# Editing an antibody Fv against a DMP19 domain protein

The target was a bacterial DNA mimic protein DMP19 C-terminal domain-containing protein, possibly just one domain of it.

Target (residues written without a prefix): MNPGDVVDLVMELESEVNNGGLHQFFYNSSGDSTSDTINALESIGATVFADILRRAASKFPGNMPPRDTMQRRALMQEKLPRADVFRDLDKEFLAYPEDLSGLIAAYKRQFPNVAFRAREEI

Starting Fv (heavy chain H: and light chain L:, each numbered sequentially): VH: QVQLQESGPGLVKPSETLSLTCTVSGGSILSFPSAWGWIRQPPGKGLEWIGSIDYKLRIAYNPSLKSRVTISVDTSKNQFSLKMNSMTAADTAVYYCARTSVAPLKTKSPRKIYVFEYWGQGTLVTVSS VL: QSALTQPPSVSGAPGQRVAISCTGSSANIGYGMFVHWYQQLPRTAPKLLIYGNDDRLSGVPDRFSGSQSGTSASLVITGLQPEDEADYFCQSKDYDSYVEVFGTGTKVTVL

In silico complex, binder last:
Amino acid sequence: MNPGDVVDLVMELESEVNNGGLHQFFYNSSGDSTSDTINALESIGATVFADILRRAASKFPGNMPPRDTMQRRALMQEKLPRADVFRDLDKEFLAYPEDLSGLIAAYKRQFPNVAFRAREEI
Amino acid sequence: QVQLQESGPGLVKPSETLSLTCTVSGGSILSFPSAWGWIRQPPGKGLEWIGSIDYKLRIAYNPSLKSRVTISVDTSKNQFSLKMNSMTAADTAVYYCARTSVAPLKTKSPRKIYVFEYWGQGTLVTVSS
Amino acid sequence: QSALTQPPSVSGAPGQRVAISCTGSSANIGYGMFVHWYQQLPRTAPKLLIYGNDDRLSGVPDRFSGSQSGTSASLVITGLQPEDEADYFCQSKDYDSYVEVFGTGTKVTVL
Repeated sequence: MNPGDVVDLVMELESEVNNGGLHQFFYNSSGDSTSDTINALESIGATVFADILRRAASKFPGNMPPRDTMQRRALMQEKLPRADVFRDLDKEFLAYPEDLSGLIAAYKRQFPNVAFRAREEI
Repeated sequence: QVQLQESGPGLVKPSETLSLTCTVSGGSILSFPSAWGWIRQPPGKGLEWIGSIDYKLRIAYNPSLKSRVTISVDTSKNQFSLKMNSMTAADTAVYYCARTSVAPLKTKSPRKIYVFEYWGQGTLVTVSS
Repeated sequence: QSALTQPPSVSGAPGQRVAISCTGSSANIGYGMFVHWYQQLPRTAPKLLIYGNDDRLSGVPDRFSGSQSGTSASLVITGLQPEDEADYFCQSKDYDSYVEVFGTGTKVTVL
């Protein structure tokens, strides 16, 4: 996985969880890449966040959400219909147990020739 | 700087469909991690979120309106649009388009939150028989 | 439809303190969800003042402050000035439905 994809996956997870929790992350197309997103978190040293996402994934039958978006949405409708199934894990994530911005920045510094996607902020 | 402008009819007959367009300038509708919303305000009343579309083209609707609302985007024109069916007098309101921005929390945590910072000027839509 | 509850109006003389309450539920205030505050002058779009419960947007005077406790939030204006006469709205996001939820609005009158 190239460094640009690593950073993009981590930033997308952060955006989804801040916007609608882990339930939204899995419901949207971001959930297609759950396994890659866990690996991306580990690649930047965000091991606590990786553990949180791995534990969330384990709520699915087979301990991983289906990659297929439609199959995953149907499964969530049946087995995980409300966001509150991830409430405790969302709380852990949103407590920011690691310096995620710092880990992303340190990872980017290892690859000075890569054009990373900018995140617009106030 | 990002600017939003609503366009569309100011008058709609009861039972007809409202069609509004928001034109975005000074930035891309696909800018990461923006979301683009429609929010309305009946005269003298509060604000109601209608729905949003984000940089990944994912759409969310207010459940109370979902059965009669469609949000769409034209990325080539940098525009997003609202259609609302079966208009009634209760739908008379100023309609706003708006964009979220990422706001870092200054004093509490490294968490970054998403807040509607940029708003169009609004367009009054009157539903009259 | 659930809205955040605000008093319809508050008033104060120039230089006084006014407070605007914003009451929700555990689904939209205090459950990792933040309250934002907007000022709306007559016939204009809402203007963001405070985000994340208590962070002022750049250029907002420090006489505006926000806070959150339990399932409620508050906007406080100290040193009230004539230009503060406006409508004020709180806003949050419902954790269960992902709905963006606005308050009912409060008119601030400067006496």

All structures and binding effects here come from computation, not from measurement.

## H:p.Pro110Gly

H:Pro110 in CDR-H3 rested against the target's Tyr96. With glycine there, predicted binding was unchanged, and the starting design remained the parent sequence. The glycine made no steady contact and the pose shifted, with new contacts at Glu120 and Arg117 perhaps offsetting those lost.

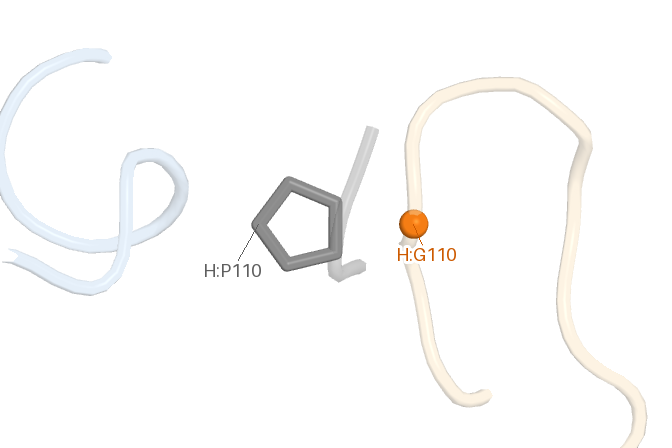
H:p.Pro110Gly with the old binder laid onto the new pose, old side chain gray and new orange; target residues, blue in these close-ups, are too distant to appear. The close-ups each come from a single predicted structure, whose polar contacts are dashed; the description keeps to bonds found in a majority of the models.

## H:p.Phe32Tyr, H:p.Arg99Ile and L:p.Leu57Met

H:Phe32 in CDR-H1 lay against Met11, Arg117 and Arg119, its backbone hydrogen-bonded to Glu120. H:Arg99 formed a salt bridge with Glu120, and L:Leu57 touched Ile122. Predicted affinity decreased. The variant could not be placed reliably on the target, leaving the cause unclear, though isoleucine cannot form that salt bridge.

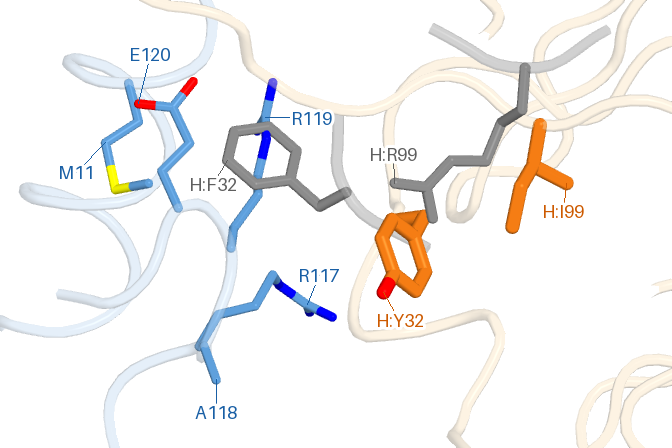
H:p.Phe32Tyr and H:p.Arg99Ile with Met11 and Arg117 through Glu120.

## H:p.Ser31Tyr, H:p.Pro33Ser and H:p.Lys112Asp

In CDR-H1, H:Ser31 grazed Glu120 and H:Pro33 leaned on Arg119. H:Lys112 in CDR-H3 paired with Glu121 while sitting near the similarly charged Arg119. The result was a large predicted loss, with no dependable pose. Aspartate might repel Glu121, but the CDR-H1 edits could equally be responsible.

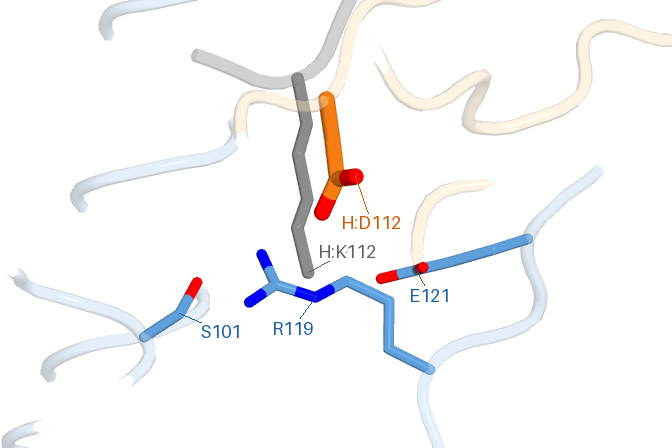
H:p.Lys112Asp, laid onto the parent's pose, with the target's Ser101, Arg119 and Glu121.

## H:p.Phe32Asn, H:p.Arg111Leu and H:p.Tyr114Phe

Besides H:Phe32 in its Met11 and arginine patch, this variant changed two CDR-H3 residues. H:Arg111 hydrogen-bonded to Asn18 and lay along Leu94 and Tyr96, while H:Tyr114 touched Ser15. Predicted binding was sharply reduced, and the pose was again uncertain. Swapping a well-packed ring for small, polar asparagine was one plausible cause.

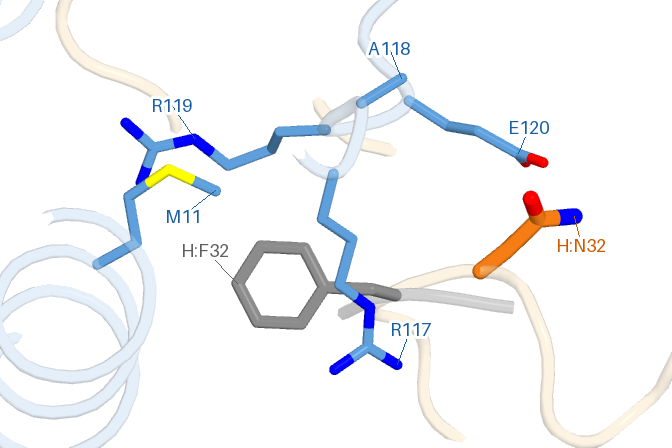
H:p.Phe32Asn, laid onto the parent's pose, with Met11 and Arg117 through Glu120.

## H:p.Tyr55His

H:Tyr55 in CDR-H2 only brushed Glu12 and Arg117. Predicted affinity held steady, so the parent sequence stayed. Histidine kept a faint contact with Arg117, suggesting that this position contributed little with either ring.

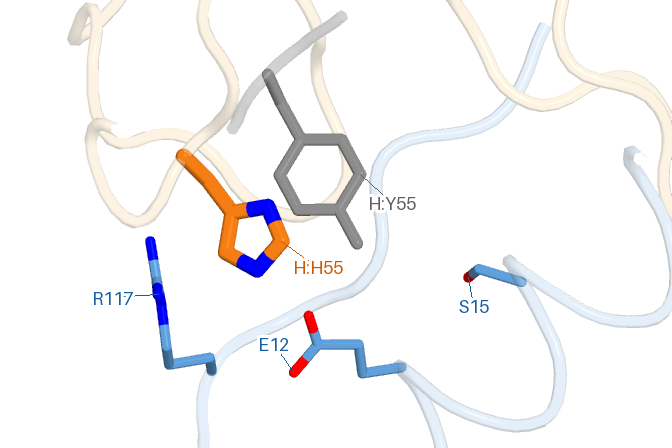
H:p.Tyr55His with Glu12, Ser15 and Arg117.

## H:p.Arg111Met

This edit removed the charge from H:Arg111, the residue spanning Asn18, Leu94 and Tyr96. It left predicted binding about the same and was not kept. Methionine lay against Asn18 and Leu94, and H:Tyr55 gained a hydrogen bond to Glu12. A long, flexible side chain apparently sufficed without the charge.

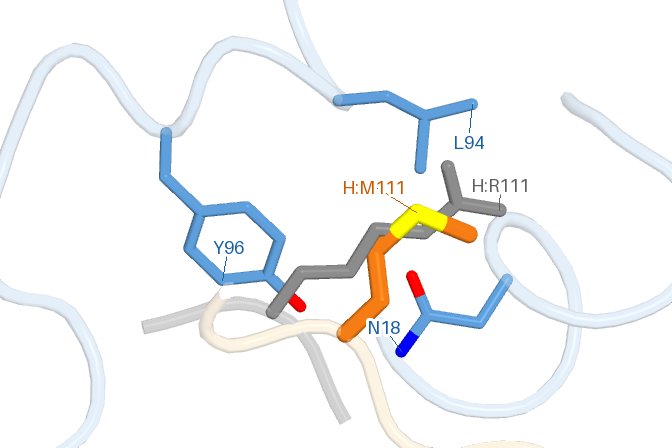
H:p.Arg111Met with Asn18, Leu94 and Tyr96.

## L:p.Gly32Val

L:Gly32 in CDR-L1 had no steady contact with the target. Valine brought a large predicted gain, and this variant became the parent sequence. The new side chain met Leu94, while L:Tyr31 gained a hydrogen bond to the Arg87 backbone and L:Met33 settled against Gly20. Valine probably filled empty space beside the target helix and may have steadied the loop, since it is much less flexible than glycine.

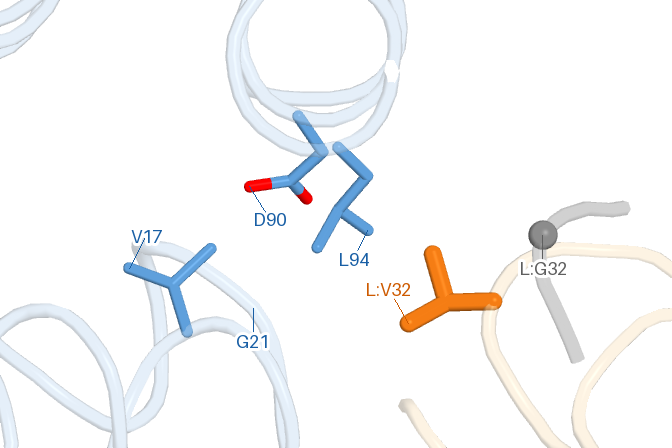
L:p.Gly32Val with Val17, Gly21, Asp90 and Leu94.

## H:p.Lys56His, H:p.Ala103Tyr and H:p.Lys112Tyr

H:Lys56 in CDR-H2 and H:Lys112 formed salt bridges with Glu12 and Glu121, respectively, and H:Ala103 touched Ile122. Predicted affinity fell steeply. H:His56 hydrogen-bonded to Glu12, H:Tyr103 still met Ile122, and H:Tyr112 lay against Glu14 and Arg119. Both salt bridges were gone, as was the backbone bond from H:Val102 to Ile122, and any of these losses could have contributed.

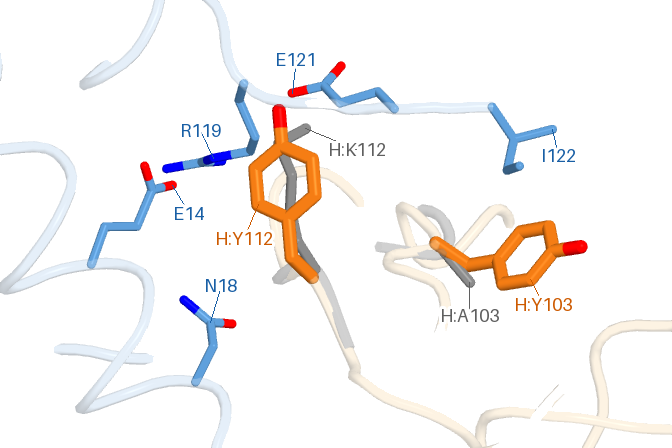
H:p.Lys112Tyr and H:p.Ala103Tyr with Glu14, Asn18, Arg119, Glu121 and Ile122.

## H:p.Val102Phe

H:Val102 in CDR-H3 sat against Glu121 and shared a backbone hydrogen bond with Ile122. Phenylalanine produced a predicted loss. The ring reached Ser15 and Arg119 instead, and the backbone bond disappeared. Its bulk probably disturbed the fit against the target's tail.

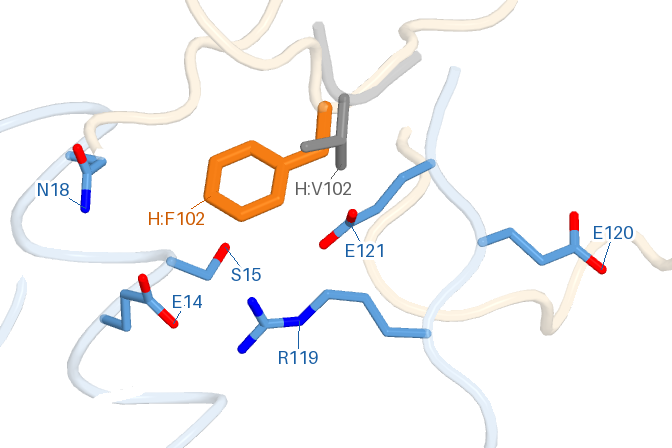
H:p.Val102Phe with Glu14, Ser15, Asn18 and Arg119 through Glu121.

## H:p.Arg111Asn

In the current parent sequence, H:Arg111 bonded to both the side chain and backbone of Asn18 and contacted Leu94 and Tyr96. Predicted binding was greatly reduced by asparagine, which kept only the Tyr96 contact. Given the earlier tolerance of methionine, asparagine was likely too short and polar to bridge Asn18 and Leu94.

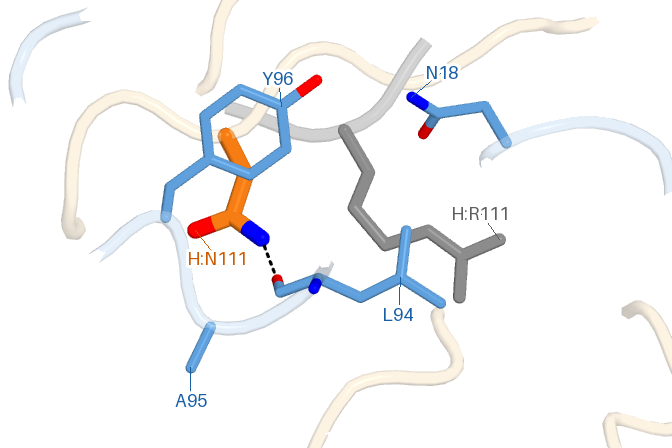
H:p.Arg111Asn with Asn18, Leu94, Ala95 and Tyr96.

## H:p.Lys108Asn, H:p.Pro110Gly and L:p.Tyr31Asp

H:Lys108 in CDR-H3 had no steady partner, and H:Pro110 touched Tyr96. L:Tyr31 lay against Arg87 and Lys91 and bonded to the Arg87 backbone. Predicted affinity increased, and all three edits entered the parent sequence.

L:Asp31 formed salt bridges with Arg87 and Lys91, a natural match for that basic patch. H:Asn108 bonded to the Leu94 backbone and the H:Gly110 backbone to Tyr96, although the bond between H:Val102 and Ile122 was lost. Glycine alone had been neutral earlier, which hinted at the other edits or the combination as the cause.

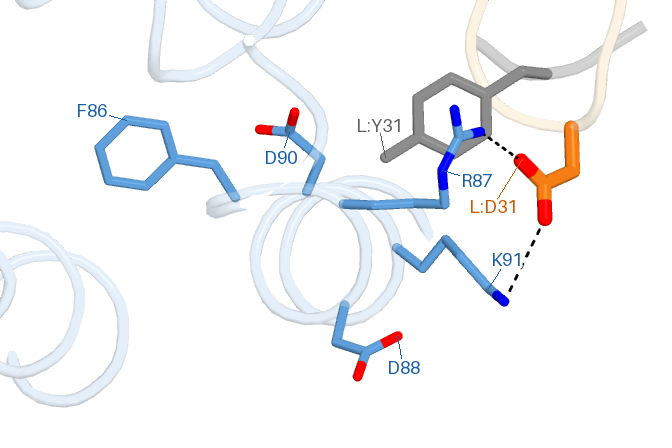
L:p.Tyr31Asp with Phe86, Arg87, Asp88, Asp90 and Lys91.

## H:p.Tyr114Phe

H:Tyr114 now covered Ser15, Asn18 and Asn19. Removing its hydroxyl made no appreciable difference to predicted binding, and the parent sequence was retained. Phenylalanine kept all three contacts, so the ring seemed to be the useful part.

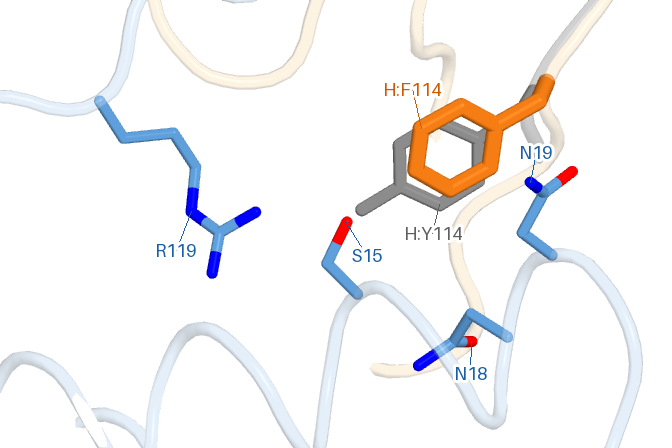
H:p.Tyr114Phe with Ser15, Asn18, Asn19 and Arg119.

## H:p.Ser101Tyr, H:p.Tyr114Thr and L:p.Asp31Gln

H:Ser101 in CDR-H3 touched Ile122, H:Tyr114 covered the patch around Asn18, and L:Asp31 paired with Arg87 and Lys91. A large predicted loss followed. H:Tyr101 stayed against Ile122, H:Thr114 traded ring packing for hydrogen bonds to Asn19, and L:Gln31 managed only a hydrogen bond to Lys91. These bonds probably could not replace a ring and two salt bridges, though no edit was isolated.

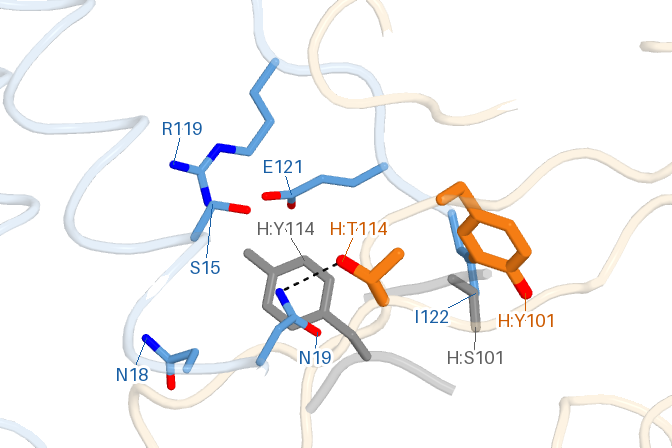
H:p.Tyr114Thr and H:p.Ser101Tyr with Ser15, Asn18, Asn19, Arg119, Glu121 and Ile122.

## H:p.Pro33Ala, H:p.Lys112Arg and L:p.Tyr98Ala

H:Pro33 skimmed Ser15, Arg119 and Glu120, and H:Lys112 lay against Asn18, bonding to it through the backbone. L:Tyr98 in CDR-L3 hydrogen-bonded to His23 and nestled among His23, Gln24 and Tyr27. Together the edits reduced predicted binding. H:Ala33 met Arg119, and H:Arg112 left Asn18 to pair with Glu121, close to the positive Arg119. L:Ala98 made only glancing contacts, so the missing tyrosine was a likely contributor.

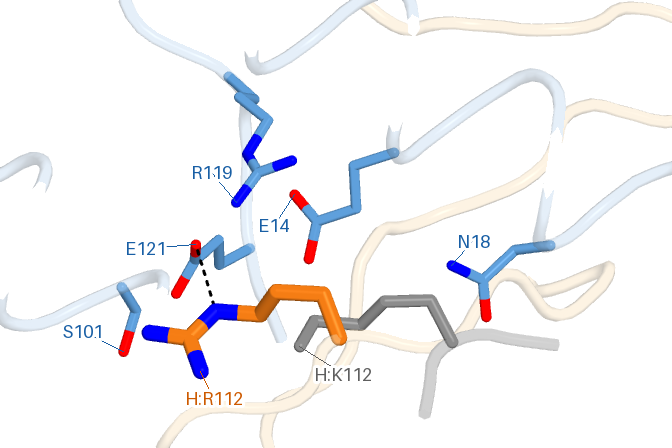
H:p.Lys112Arg with the target's Glu14, Asn18, Ser101, Arg119 and Glu121.

## H:p.Ser34Leu, H:p.Ala103Phe and H:p.Tyr114Phe

H:Ser34 in CDR-H1 and H:Ala103 made slight contact with Glu120 and Ile122, respectively, while H:Tyr114 covered Ser15, Asn18 and Asn19. Predicted binding was improved, making this the new parent sequence.

H:Leu34 pressed against Glu120, H:Phe103 had no steady target contact, and H:Phe114 kept the tyrosine's partners. Because the edit at H:114 had been neutral alone, the gain plausibly came from the leucine's added packing, though an indirect effect of H:Phe103 remained possible.

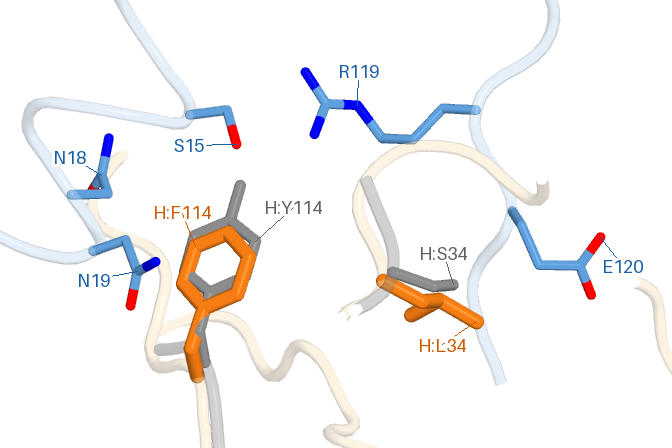
H:p.Tyr114Phe and H:p.Ser34Leu with Ser15, Asn18, Asn19, Arg119 and Glu120.

## H:p.Tyr55His, H:p.Ser109Pro and L:p.Met33Gln

H:Tyr55 grazed Glu12, Ser15 and Arg117, H:Ser109 in CDR-H3 had no steady contact, and L:Met33 rested on Gly20. Predicted affinity was essentially level, and the edits were dropped. H:Pro109 also lacked a partner, and L:Gln33 only brushed Arg87. H:His55 bonded to Glu12 while H:Lys56 lost its salt bridge there, so gains and losses may have cancelled.

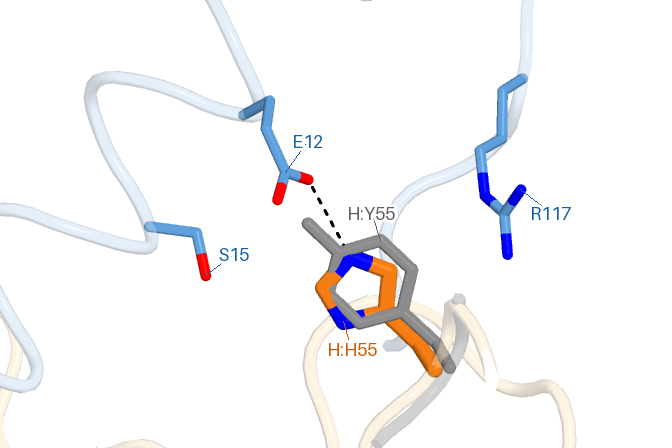
H:p.Tyr55His with Glu12, Ser15 and Arg117.

## H:p.Lys56His, H:p.Phe114Ser and H:p.Tyr118Val

H:Lys56 paired with Glu12, H:Phe114 covered Ser15, Asn18 and Asn19, and H:Tyr118 in CDR-H3 lightly touched Ile122. The variant showed a predicted loss. H:His56 replaced the salt bridge with a hydrogen bond, H:Ser114 scarcely reached Asn19, and H:Val118 had no steady contact. H:Arg111 and H:Lys112 also lost contacts with Asn18, suggesting that the ring had supported its neighbors, though the lost charge might have mattered too.

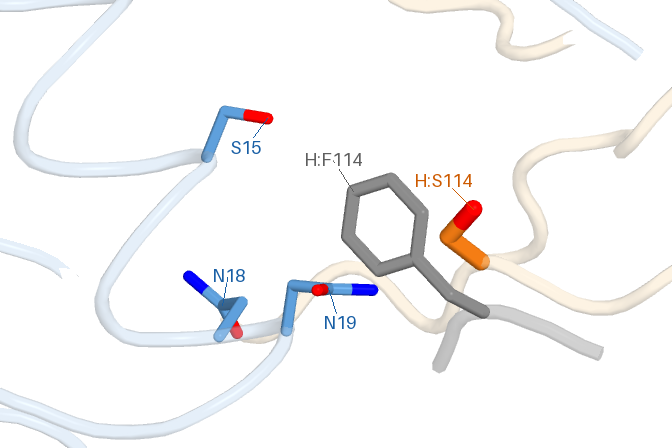
H:p.Phe114Ser with Ser15, Asn18 and Asn19.

## What the predictions favor for this target

The best design carried H:p.Ser34Leu, H:p.Ala103Phe, H:p.Lys108Asn, H:p.Pro110Gly, H:p.Tyr114Phe, L:p.Tyr31Asp and L:p.Gly32Val. It showed a large predicted gain over the start, with a confidently modelled interface.

Final Fv: VH: QVQLQESGPGLVKPSETLSLTCTVSGGSILSFPLAWGWIRQPPGKGLEWIGSIDYKLRIAYNPSLKSRVTISVDTSKNQFSLKMNSMTAADTAVYYCARTSVFPLKTNSGRKIFVFEYWGQGTLVTVSS VL: QSALTQPPSVSGAPGQRVAISCTGSSANIGDVMFVHWYQQLPRTAPKLLIYGNDDRLSGVPDRFSGSQSGTSASLVITGLQPEDEADYFCQSKDYDSYVEVFGTGTKVTVL

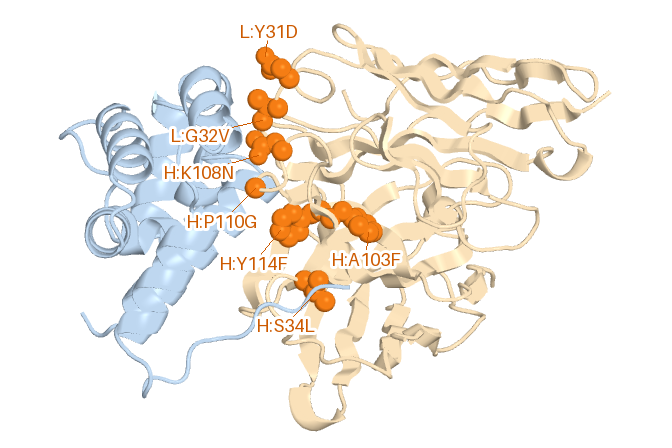
The final complex, target pale blue and binder pale orange, with side chains that differ from the start as orange spheres.

Single edits gave the clearest guidance. The predictions favor valine over glycine at L:32, beside Asp90 and Leu94, and a long side chain such as arginine or methionine at H:111, between Asn18 and Leu94. At H:114, phenylalanine or tyrosine served equally over Ser15, Asn18 and Asn19.

Combined edits and modelled contacts more tentatively favor matching the target's charges: H:Lys56 and H:Arg58 at its acidic Glu12 and Glu16 patch, L:Asp31 at Arg87 and Lys91, and L:Asp96 at Arg82. They also favor aromatic rings at H:32 by Met11, L:95 by Asp90 and L:98 by His23, along with leucine at H:34 against Glu120.

The predictions argue against a bulky ring at H:102 and a short polar residue at H:111. Shrinking the rings at H:32, H:114 or L:98, or replacing H:Lys56 or H:Lys112, also looked risky, although those changes were only tried alongside others.